Student: How does a helical binder fill a site that mixes greasy methionines and aromatic rings with charged side chains and exposed backbone? The target is a bacterial NAD(+)-dependent 3beta-hydroxycholanate 3-dehydrogenase, and the binder has 72 residues.

Target: MGKLDGKVAIVTGATSGIGQGVVWCYCEEGAKVVFCGRRREKGEAFEKELRDAGHDATFVQADMTNEQDVDMLFSATIEAYGKLDILVNNAGMMTNFQVETMDIANDFDRVMALNLHSYVYATQLAVKAMTDGGAIVNVASIGGLGGCPGMSSYGASKAATLSFTRSMGAELAPKGIRVNAICPGTIFSEMMPRDGEFTQYTLAKIPMGRGGEPREIGTVAVFFASDDSSYVTGTQLIVDGGMTA

Starting binder: MSKKKKVKYLQKQMDDLFDKYKENGGDNSKSLAEFMEEFMRIMQDFFNTFDLDDEETSELASVALMFFVAFR

Here is the predicted structure of the unmutated complex.
């Protein structure tokens, strides 16, 4: 049986490449997965694909900045499975701007609401549900470790997520709840061009010579959620093919 | 517009910019500064031109990170 056999997991933002990779890897390891996103048709299609492959997966449409949606996501999970063992915070967004022309409400506040505030609120609900312990995995970014011109609100939100992860790892350890972060680099997705001279030139600069695949994040999310990481909390793992080394 | 069409549009803009980068000597700090400014302008224009959902913008973070690491 798999490393997450019988575990109940919530994965947010799972109609995107990384989130889908996490859901696939969790299902392959025997987890029962409730996953969410804003796009109903994409979520229902992915649910069908997972169920056709024999996995126990359920899509719940949710906007993670809407507390009622988040409340419903957690209550539906508990009603269906009677417990929660794992939370993966992955929902996120990015905006692009120059600081002198930033629209504070849409470029900063909205990004912070989704990338950080929603992680905090979901964590609060998860802690209340994890009466026998559990694991929380926060998807951050290498953008929270170094500077990226034009996307400073994204970088700030991801750096704050890493700080939150360290605090929660220490604070929640007495409750048997481990909290860790993943810092992805360049990971292939539908919106990332794979072809073209620019793309090939830039991918060649990554020490491993390629972008990563969503399941290469998914396997790290499995590790952080499984008993293999039972002494690992309050830390982060960079998964970037050596980009930041 | 479909994700596929949006990606093709962005790819063309990036390749055109890369052609200019190579034509301008490609590696000195003055050419690089102009190149980075143009890239940020392309990304901002892309966000203004297309109605991008949260999932799409999150995926574009990989594109931006790849650029800044490759050209630092």

Tutor: It has to reconcile shape, charge and hydrogen bonding. Every structure and binding verdict here comes from computation, not measurement. Each variant is compared with the parent, the best design so far, and replaces it only by surpassing it.

Student: Take Gln11Met, Glu56Asp and Leu65Ile. On the binder's first helix, Gln11 touches target Pro193 and hydrogen-bonds to Asp195's backbone. On its third, Glu56 meets target Met191 and Leu65 meets Ile142. Is the variant a weaker or stronger partner?

Tutor: Far weaker, the predictions say. Met11 keeps only Pro193, Asp56 trades Met191 for a salt bridge to Arg39, and Ile65 still meets Ile142. Aspartate and isoleucine suit helices less well than the residues they replace, which may contribute.

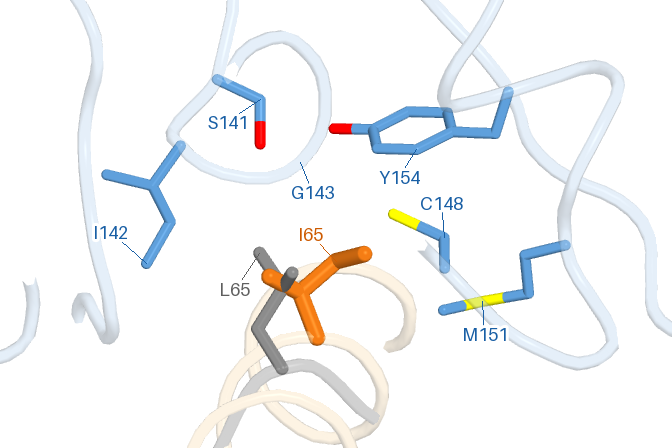
Leu65Ile near target Ile142 and Met151, with the old side chain gray, the new one orange and target residues blue. In every panel, a dashed line is a polar contact in that particular model; the description keeps to bonds found in a majority of the models.

Student: I need a binder at least as good as the parent. Do Lys6Arg, Leu60Asn and Phe68His clear that bar? Lys6 and Leu60 rest on target Met191, and Phe68 on Pro149.

Tutor: No, the variant is predicted to fall far short. His68 hydrogen-bonds to target Gly147's backbone, but Arg6 only grazes Met191 and Asn60 leaves it. Uncovering that greasy side chain is a plausible cost.

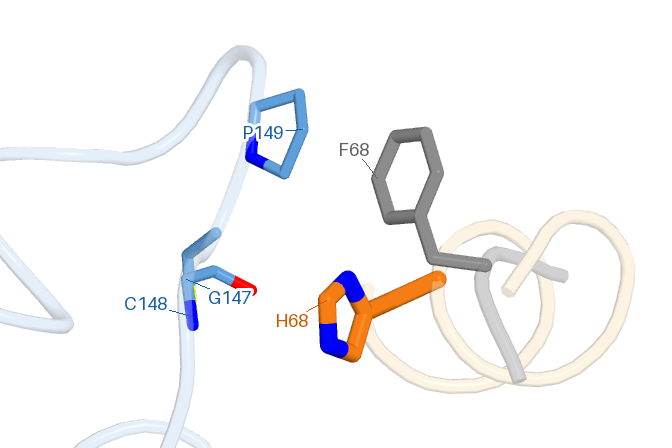
Phe68His beside target Gly147, Cys148 and Pro149.

Student: Next come Lys3Thr, Val7Ser and Phe67Thr. Lys3 pairs with target Glu190 but sits near positive Lys42, Val7 touches Met191 and Pro193, and Phe67 meets Phe198. Is it correct that this outperforms the parent?

Tutor: Correct, in the model, and it becomes the parent. Thr3 lies against Glu190 and Met191, Ser7 hydrogen-bonds to Met191's backbone, and Thr67 still reaches Phe198. Relieved repulsion and the added bond may help, though no mutation is isolated.

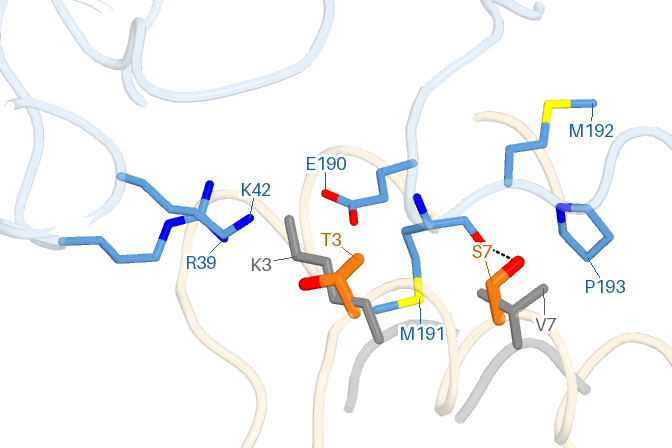
Lys3Thr and Val7Ser near target Lys42, Glu190 and Met191.

Student: True or false: Glu55Gln, Glu59Val and Ala70Glu boost predicted affinity. Glu55 hydrogen-bonds to target Thr15 and Ser16 and pairs with Arg39. Glu59 bonds to Ser16 and Ser189, while Ala70 touches Thr202 and Lys205.

Tutor: False; predicted affinity drops steeply. Gln55 holds only Gly13, Val59 cannot offer side-chain hydrogen bonds, and Glu70 lies against Tyr201 and Lys205. The likely loss is the carboxylate network, well suited to a loop lined with backbone amides and hydroxyls.

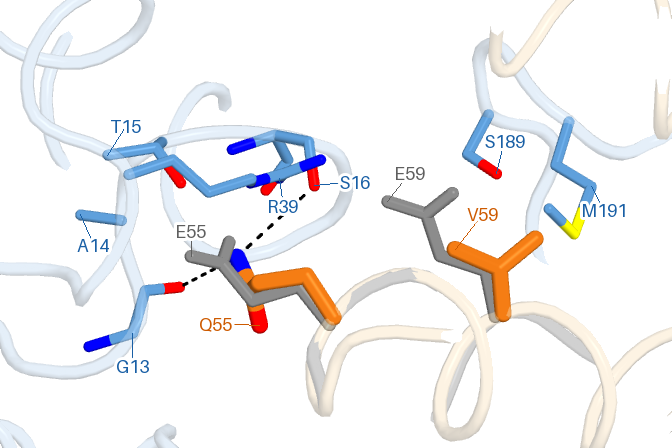
Glu55Gln and Glu59Val near target Thr15, Ser16, Arg39 and Ser189.

Student: Does the binder do better with Gln44Ser, Glu56Arg and Ser62Asp? Gln44, in the second helix, touches target Asn96. Glu56 touches Met191, and Ser62 hydrogen-bonds with Thr186 and Ile187.

Tutor: No, much worse by prediction. Ser44 and Asp62 hardly engage their neighbors. Arg56 bonds to Ser16 and Glu190 but approaches positive Arg39. That repulsion, or putting a charge in Ser62's niche, could be responsible.

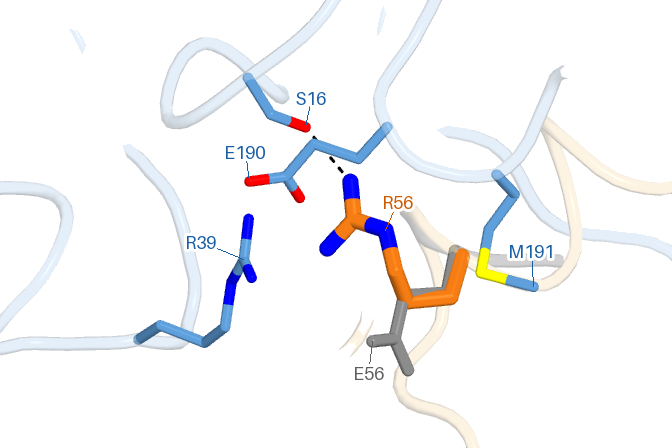
Glu56Arg among target Ser16, Arg39, Glu190 and Met191.

Student: What about Ser7His, Glu55Arg and Phe68Pro? Ser7 bonds to target Met191, Glu55 holds Thr15, Ser16 and Arg39, and Phe68 covers Cys148, Pro149 and Met151. Weaker or stronger?

Tutor: Far weaker, it appears, and the model cannot place the binder reliably, so the new contacts are unknown. Reversing the charge beside Arg39 and putting proline in a helix are both reasonable suspects.

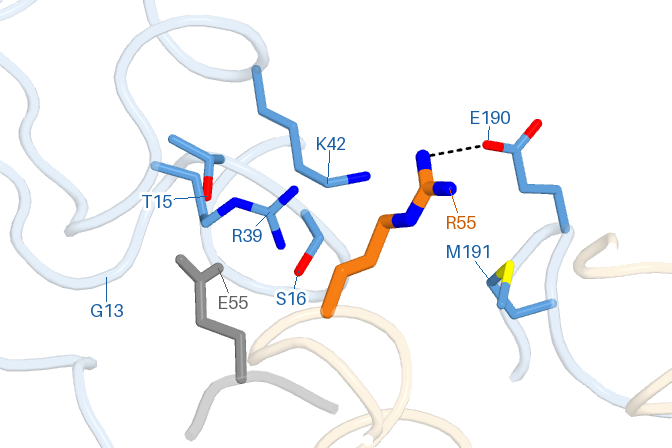
Glu55Arg with target Thr15, Ser16 and Arg39.

Student: Do Gln11Lys and Gln44Asn at least equal the parent? Gln11 touches target Pro193 and bonds to Asp195's backbone, and Gln44 rests on Asn96.

Tutor: Yes, the variant is predicted to match it. Lys11 lies against Pro193 and Asp195, and Asn44 makes a backbone hydrogen bond with Asn96. Gln11's own bond therefore seems dispensable.

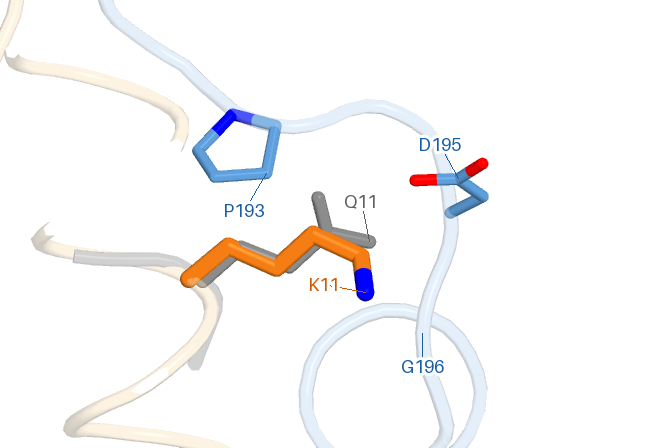
Gln11Lys near target Pro193, Asp195 and Gly196.

Student: Asp19 sits near the like charge of target Glu197, and Leu60 touches Met191. Would I be correct that Asp19Leu with Leu60Phe outperforms the parent?

Tutor: Incorrect; it underperforms in the prediction. Leu19 has no lasting target contact. Phe60 reaches Met94 as well as Met191, but binder Lys6 slips off Met191. Perhaps the ring fits less neatly than leucine.

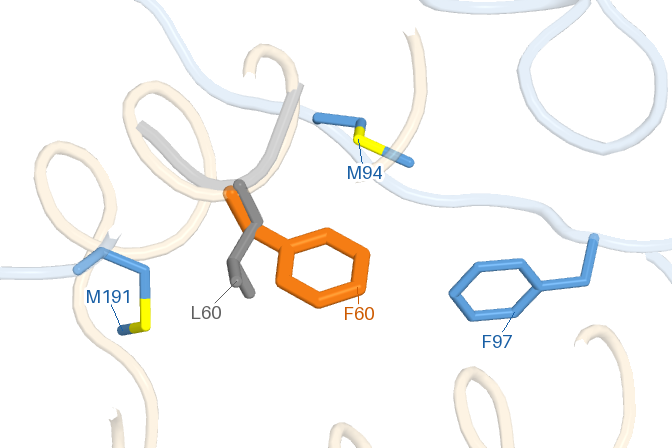
Leu60Phe among target Met94, Phe97 and Met191.

Student: True or false: Lys6Ala, Phe39Trp and Asp53Gly raise affinity. Lys6 touches target Met191, binder Phe39 has no consistent partner, and Asp53, in a loop, forms a salt bridge with target Arg39.

Tutor: False; computed affinity falls sharply. Ala6 still touches Met191, Trp39 finds no partner either, and Gly53 scarcely reaches Arg39. Binder Glu55 also loses its bonds to Ser16, so a floppier loop may unsettle the third helix's start.

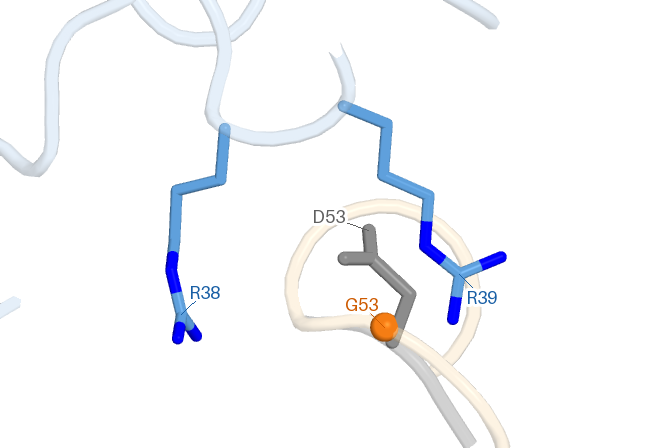
Asp53Gly beside target Arg38 and Arg39.

Student: Is binding better with Lys4Ser and Ser7Arg? Lys4 just brushes target Glu190, and Ser7 bonds to Met191's backbone.

Tutor: No, it is modelled as about the same. Ser4 remains peripheral, while Arg7 bonds to Glu190's backbone and stretches along Met191, Met192 and Pro193. Position 7 apparently has room for a long side chain, without clear benefit.

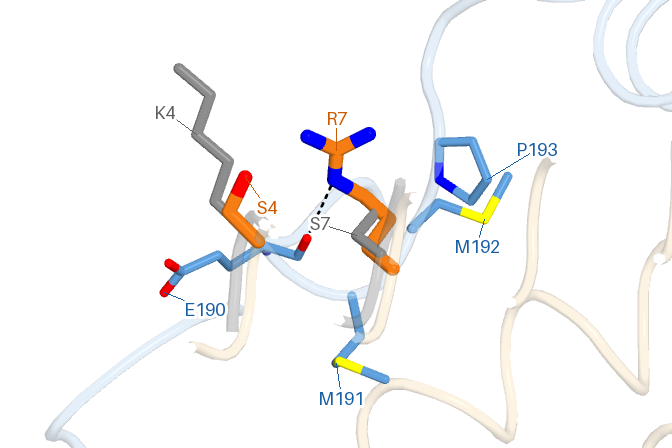
Ser7Arg and Lys4Ser by target Glu190 through Pro193.

Student: Now Phe18Leu and Asp53Asn. Phe18 lies against target Glu197, Phe198 and Tyr201, and Asp53 pairs with Arg39. Stronger partner or weaker?

Tutor: Apparently neither, going by the prediction. Leu18 keeps all three neighbors, and Asn53 stays against Arg39 without the salt bridge. So neither the ring nor that charge looks essential, and lost charge alone probably doesn't explain the Asp53Gly variant.

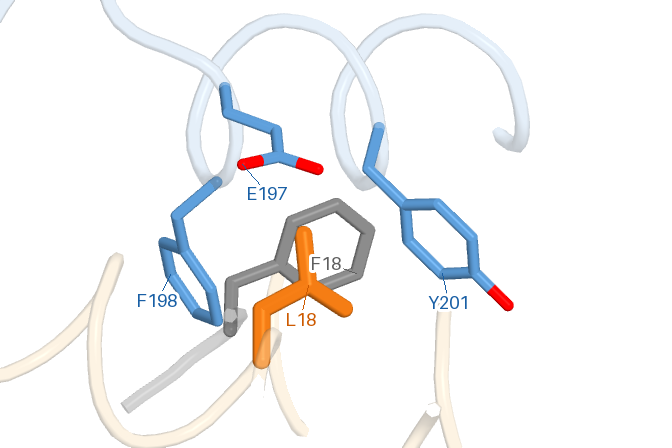
Phe18Leu against target Glu197, Phe198 and Tyr201.

Student: With Phe18 on that same patch and Leu60 on target Met191, does Phe18Ala plus Leu60Met meet the parent's standard?

Tutor: No, it is predicted to fall short. Ala18 reaches only Phe198, while Met60 keeps Met191. Alanine may be too small to cover what leucine can, though every variant replacing Leu60 has also fared worse.

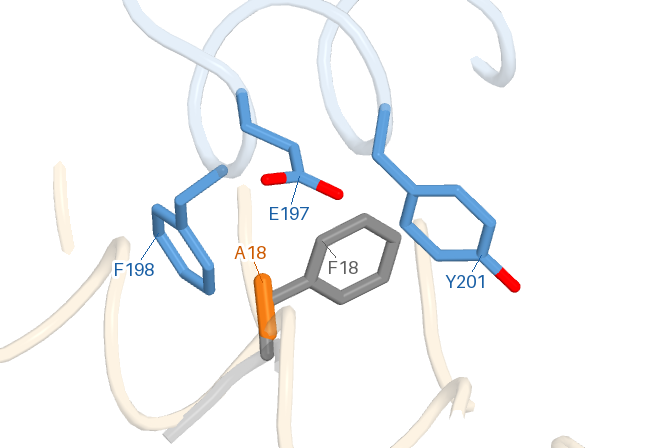
Phe18Ala with target Glu197, Phe198 and Tyr201.

Student: Consider Met66Leu and Phe68Gln. Met66 touches target Thr186, Met192, Phe198, Thr199 and Thr202, and Phe68 covers Cys148, Pro149 and Met151. Is it correct to say this beats the parent?

Tutor: Correct; it is computed to outperform it and becomes the new parent. Leu66 keeps Thr186 and Thr202 and reaches Leu203, Ile206 and Met243, while Gln68 hydrogen-bonds to Pro149's backbone. Branched leucine may fill that hydrophobic pocket better, and the amide suits an exposed loop, but the two share the credit.

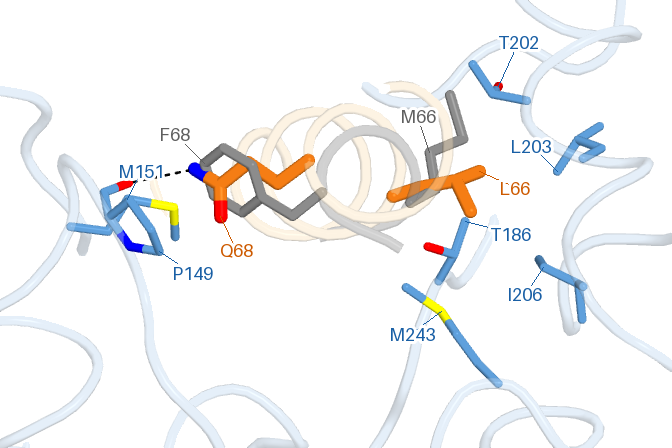
Met66Leu and Phe68Gln with target Pro149, Leu203, Ile206 and Met243.

Student: True or false: Asp15Glu, Tyr21Phe and Ser58Asp increase affinity. The old residues only skim the target: Asp15 at Glu197 and Phe198, Tyr21 at Tyr201, and Ser58 at Gly92 through Met94.

Tutor: False; expected affinity stays level. Glu15 bonds to the backbone of Glu197 and Phe198, Phe21 stays marginal, and Asp58 meets Gly92. Repulsion between Glu15 and Glu197 may offset the gains.

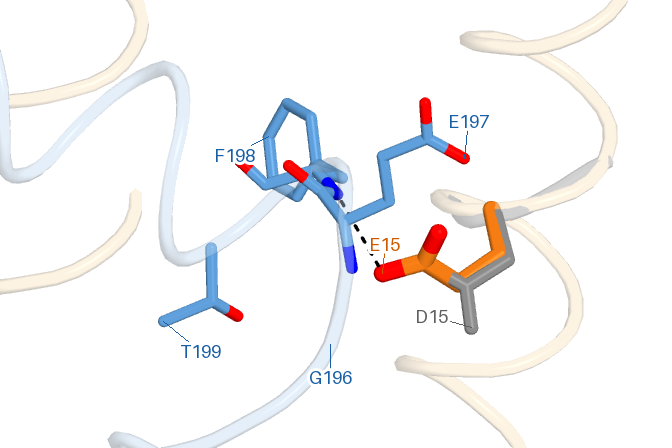
Asp15Glu beside target Gly196 through Thr199.

Student: Do Thr57Ser and Val69Asn improve binding? Thr57 rests on target Met94 and bonds to its backbone, and Val69 touches Met243.

Tutor: No, the prediction is about the same. Ser57 gives up the packing but keeps the bond, suggesting the hydroxyl matters more than the methyl. Asn69 still meets Met243.

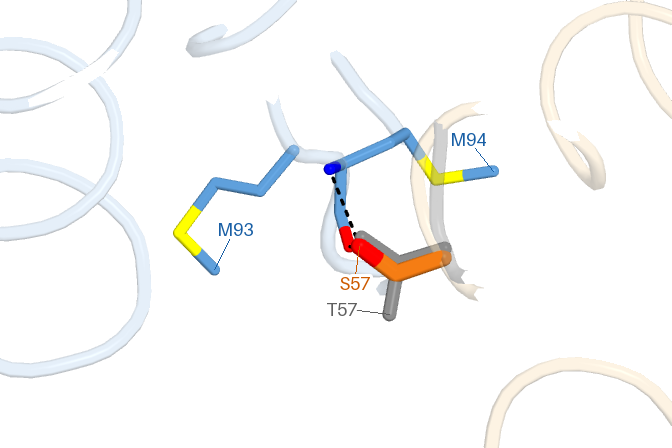
Thr57Ser beside target Met93 and Met94.

Student: Suppose Thr57Ser comes with Ala33Arg and Ala64Thr instead. Thr57 holds target Met94, Ala33 has no regular contact, and Ala64 touches Met151. Weaker or stronger?

Tutor: Neither, the model suggests. Ser57 again keeps its bond, Arg33 stays clear of the target, and Thr64 retains Met151. Preserved contacts probably explain the tie.

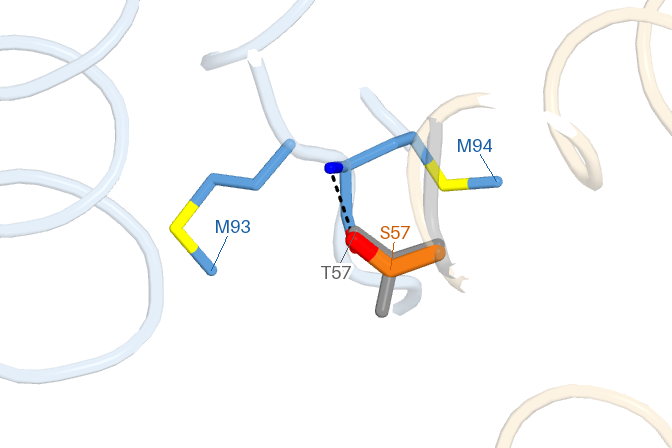
Thr57Ser with target Met93 and Met94.

Student: Are Lys4Glu, Met14Leu and Ser58Asp at least as good as the parent? Lys4 brushes target Glu190, Met14 rests on Phe198, and Ser58 skims Gly92 through Met94.

Tutor: Yes, predicted binding matches it. Glu4 has no sustained contact, Leu14 keeps Phe198, and Asp58 again meets Gly92. One hydrophobic side chain seems to stand in for another at 14.

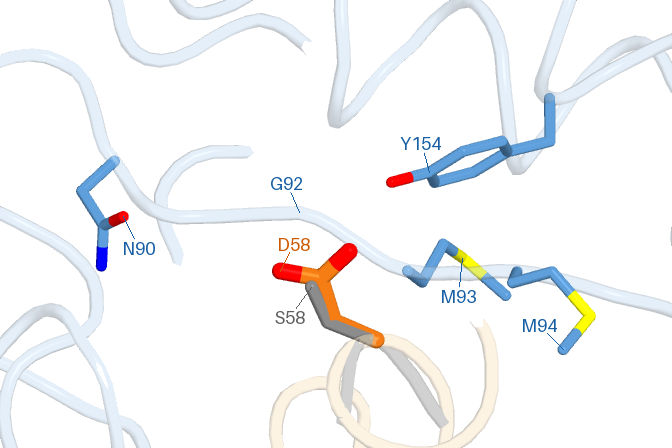
Ser58Asp near target Gly92, Met93 and Met94.

Student: Thr3 lies against target Glu190 and Met191, and Tyr21 grazes Tyr201. Is it correct that Thr3His with Tyr21Ile outperforms the parent?

Tutor: Incorrect; it is predicted to underperform badly. His3 adds hydrogen bonds to Arg39 and Glu190, and Ile21 loses touch with the target. Binder Phe47 and Asp54 lose some packing, but the contacts don't explain so large a drop.

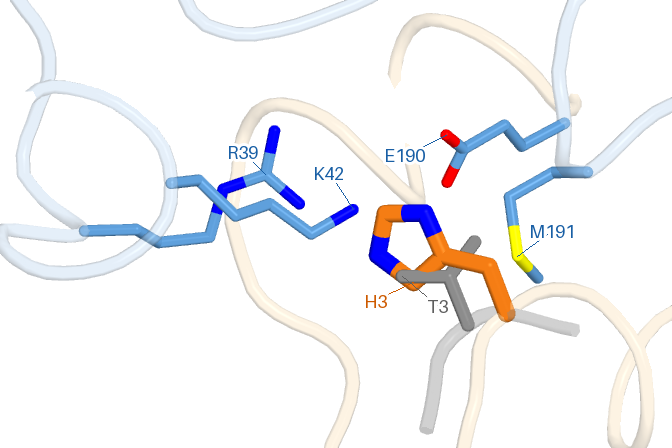
Thr3His among target Arg39, Lys42, Glu190 and Met191.

Student: Which design is best overall, then?

Tutor: The one carrying Lys3Thr, Val7Ser, Met66Leu, Phe67Thr and Phe68Gln. It is predicted to bind better than the start, with a confidently modelled interface.

Final binder: MSTKKKSKYLQKQMDDLFDKYKENGGDNSKSLAEFMEEFMRIMQDFFNTFDLDDEETSELASVALLTQVAFR

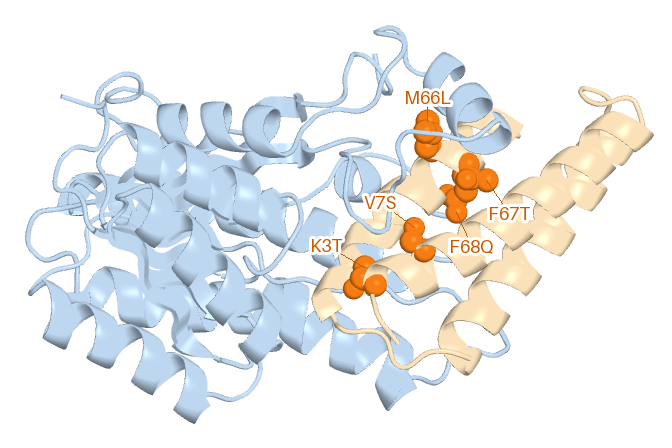
The whole final complex, with the target pale blue, the binder pale orange and side chains that differ from the start as orange spheres.

Student: What does this target want from a binder?

Tutor: The predictions favor a third helix with an acidic start: Asp54 against target Arg38 and Arg110, Glu55 against Thr15, Ser16 and Arg39, and Glu59 against Ser16 and Ser189. Further along, they favor a hydroxyl at 57, small neutral Ser62, Leu60 on target Met191, Leu66 in the hydrophobic pocket and Gln68 by Pro149's backbone. On the first helix, they favor threonine at 3 and sizeable hydrophobic residues at 14 and 18, facing target Phe198.

Because mutations come in groups, individual blame is uncertain. Still, the predictions argue against removing the acids at 55 and 59, replacing Lys6, Glu56 or Leu60, shrinking 18 to alanine, or introducing glycine at 53 or proline at 68.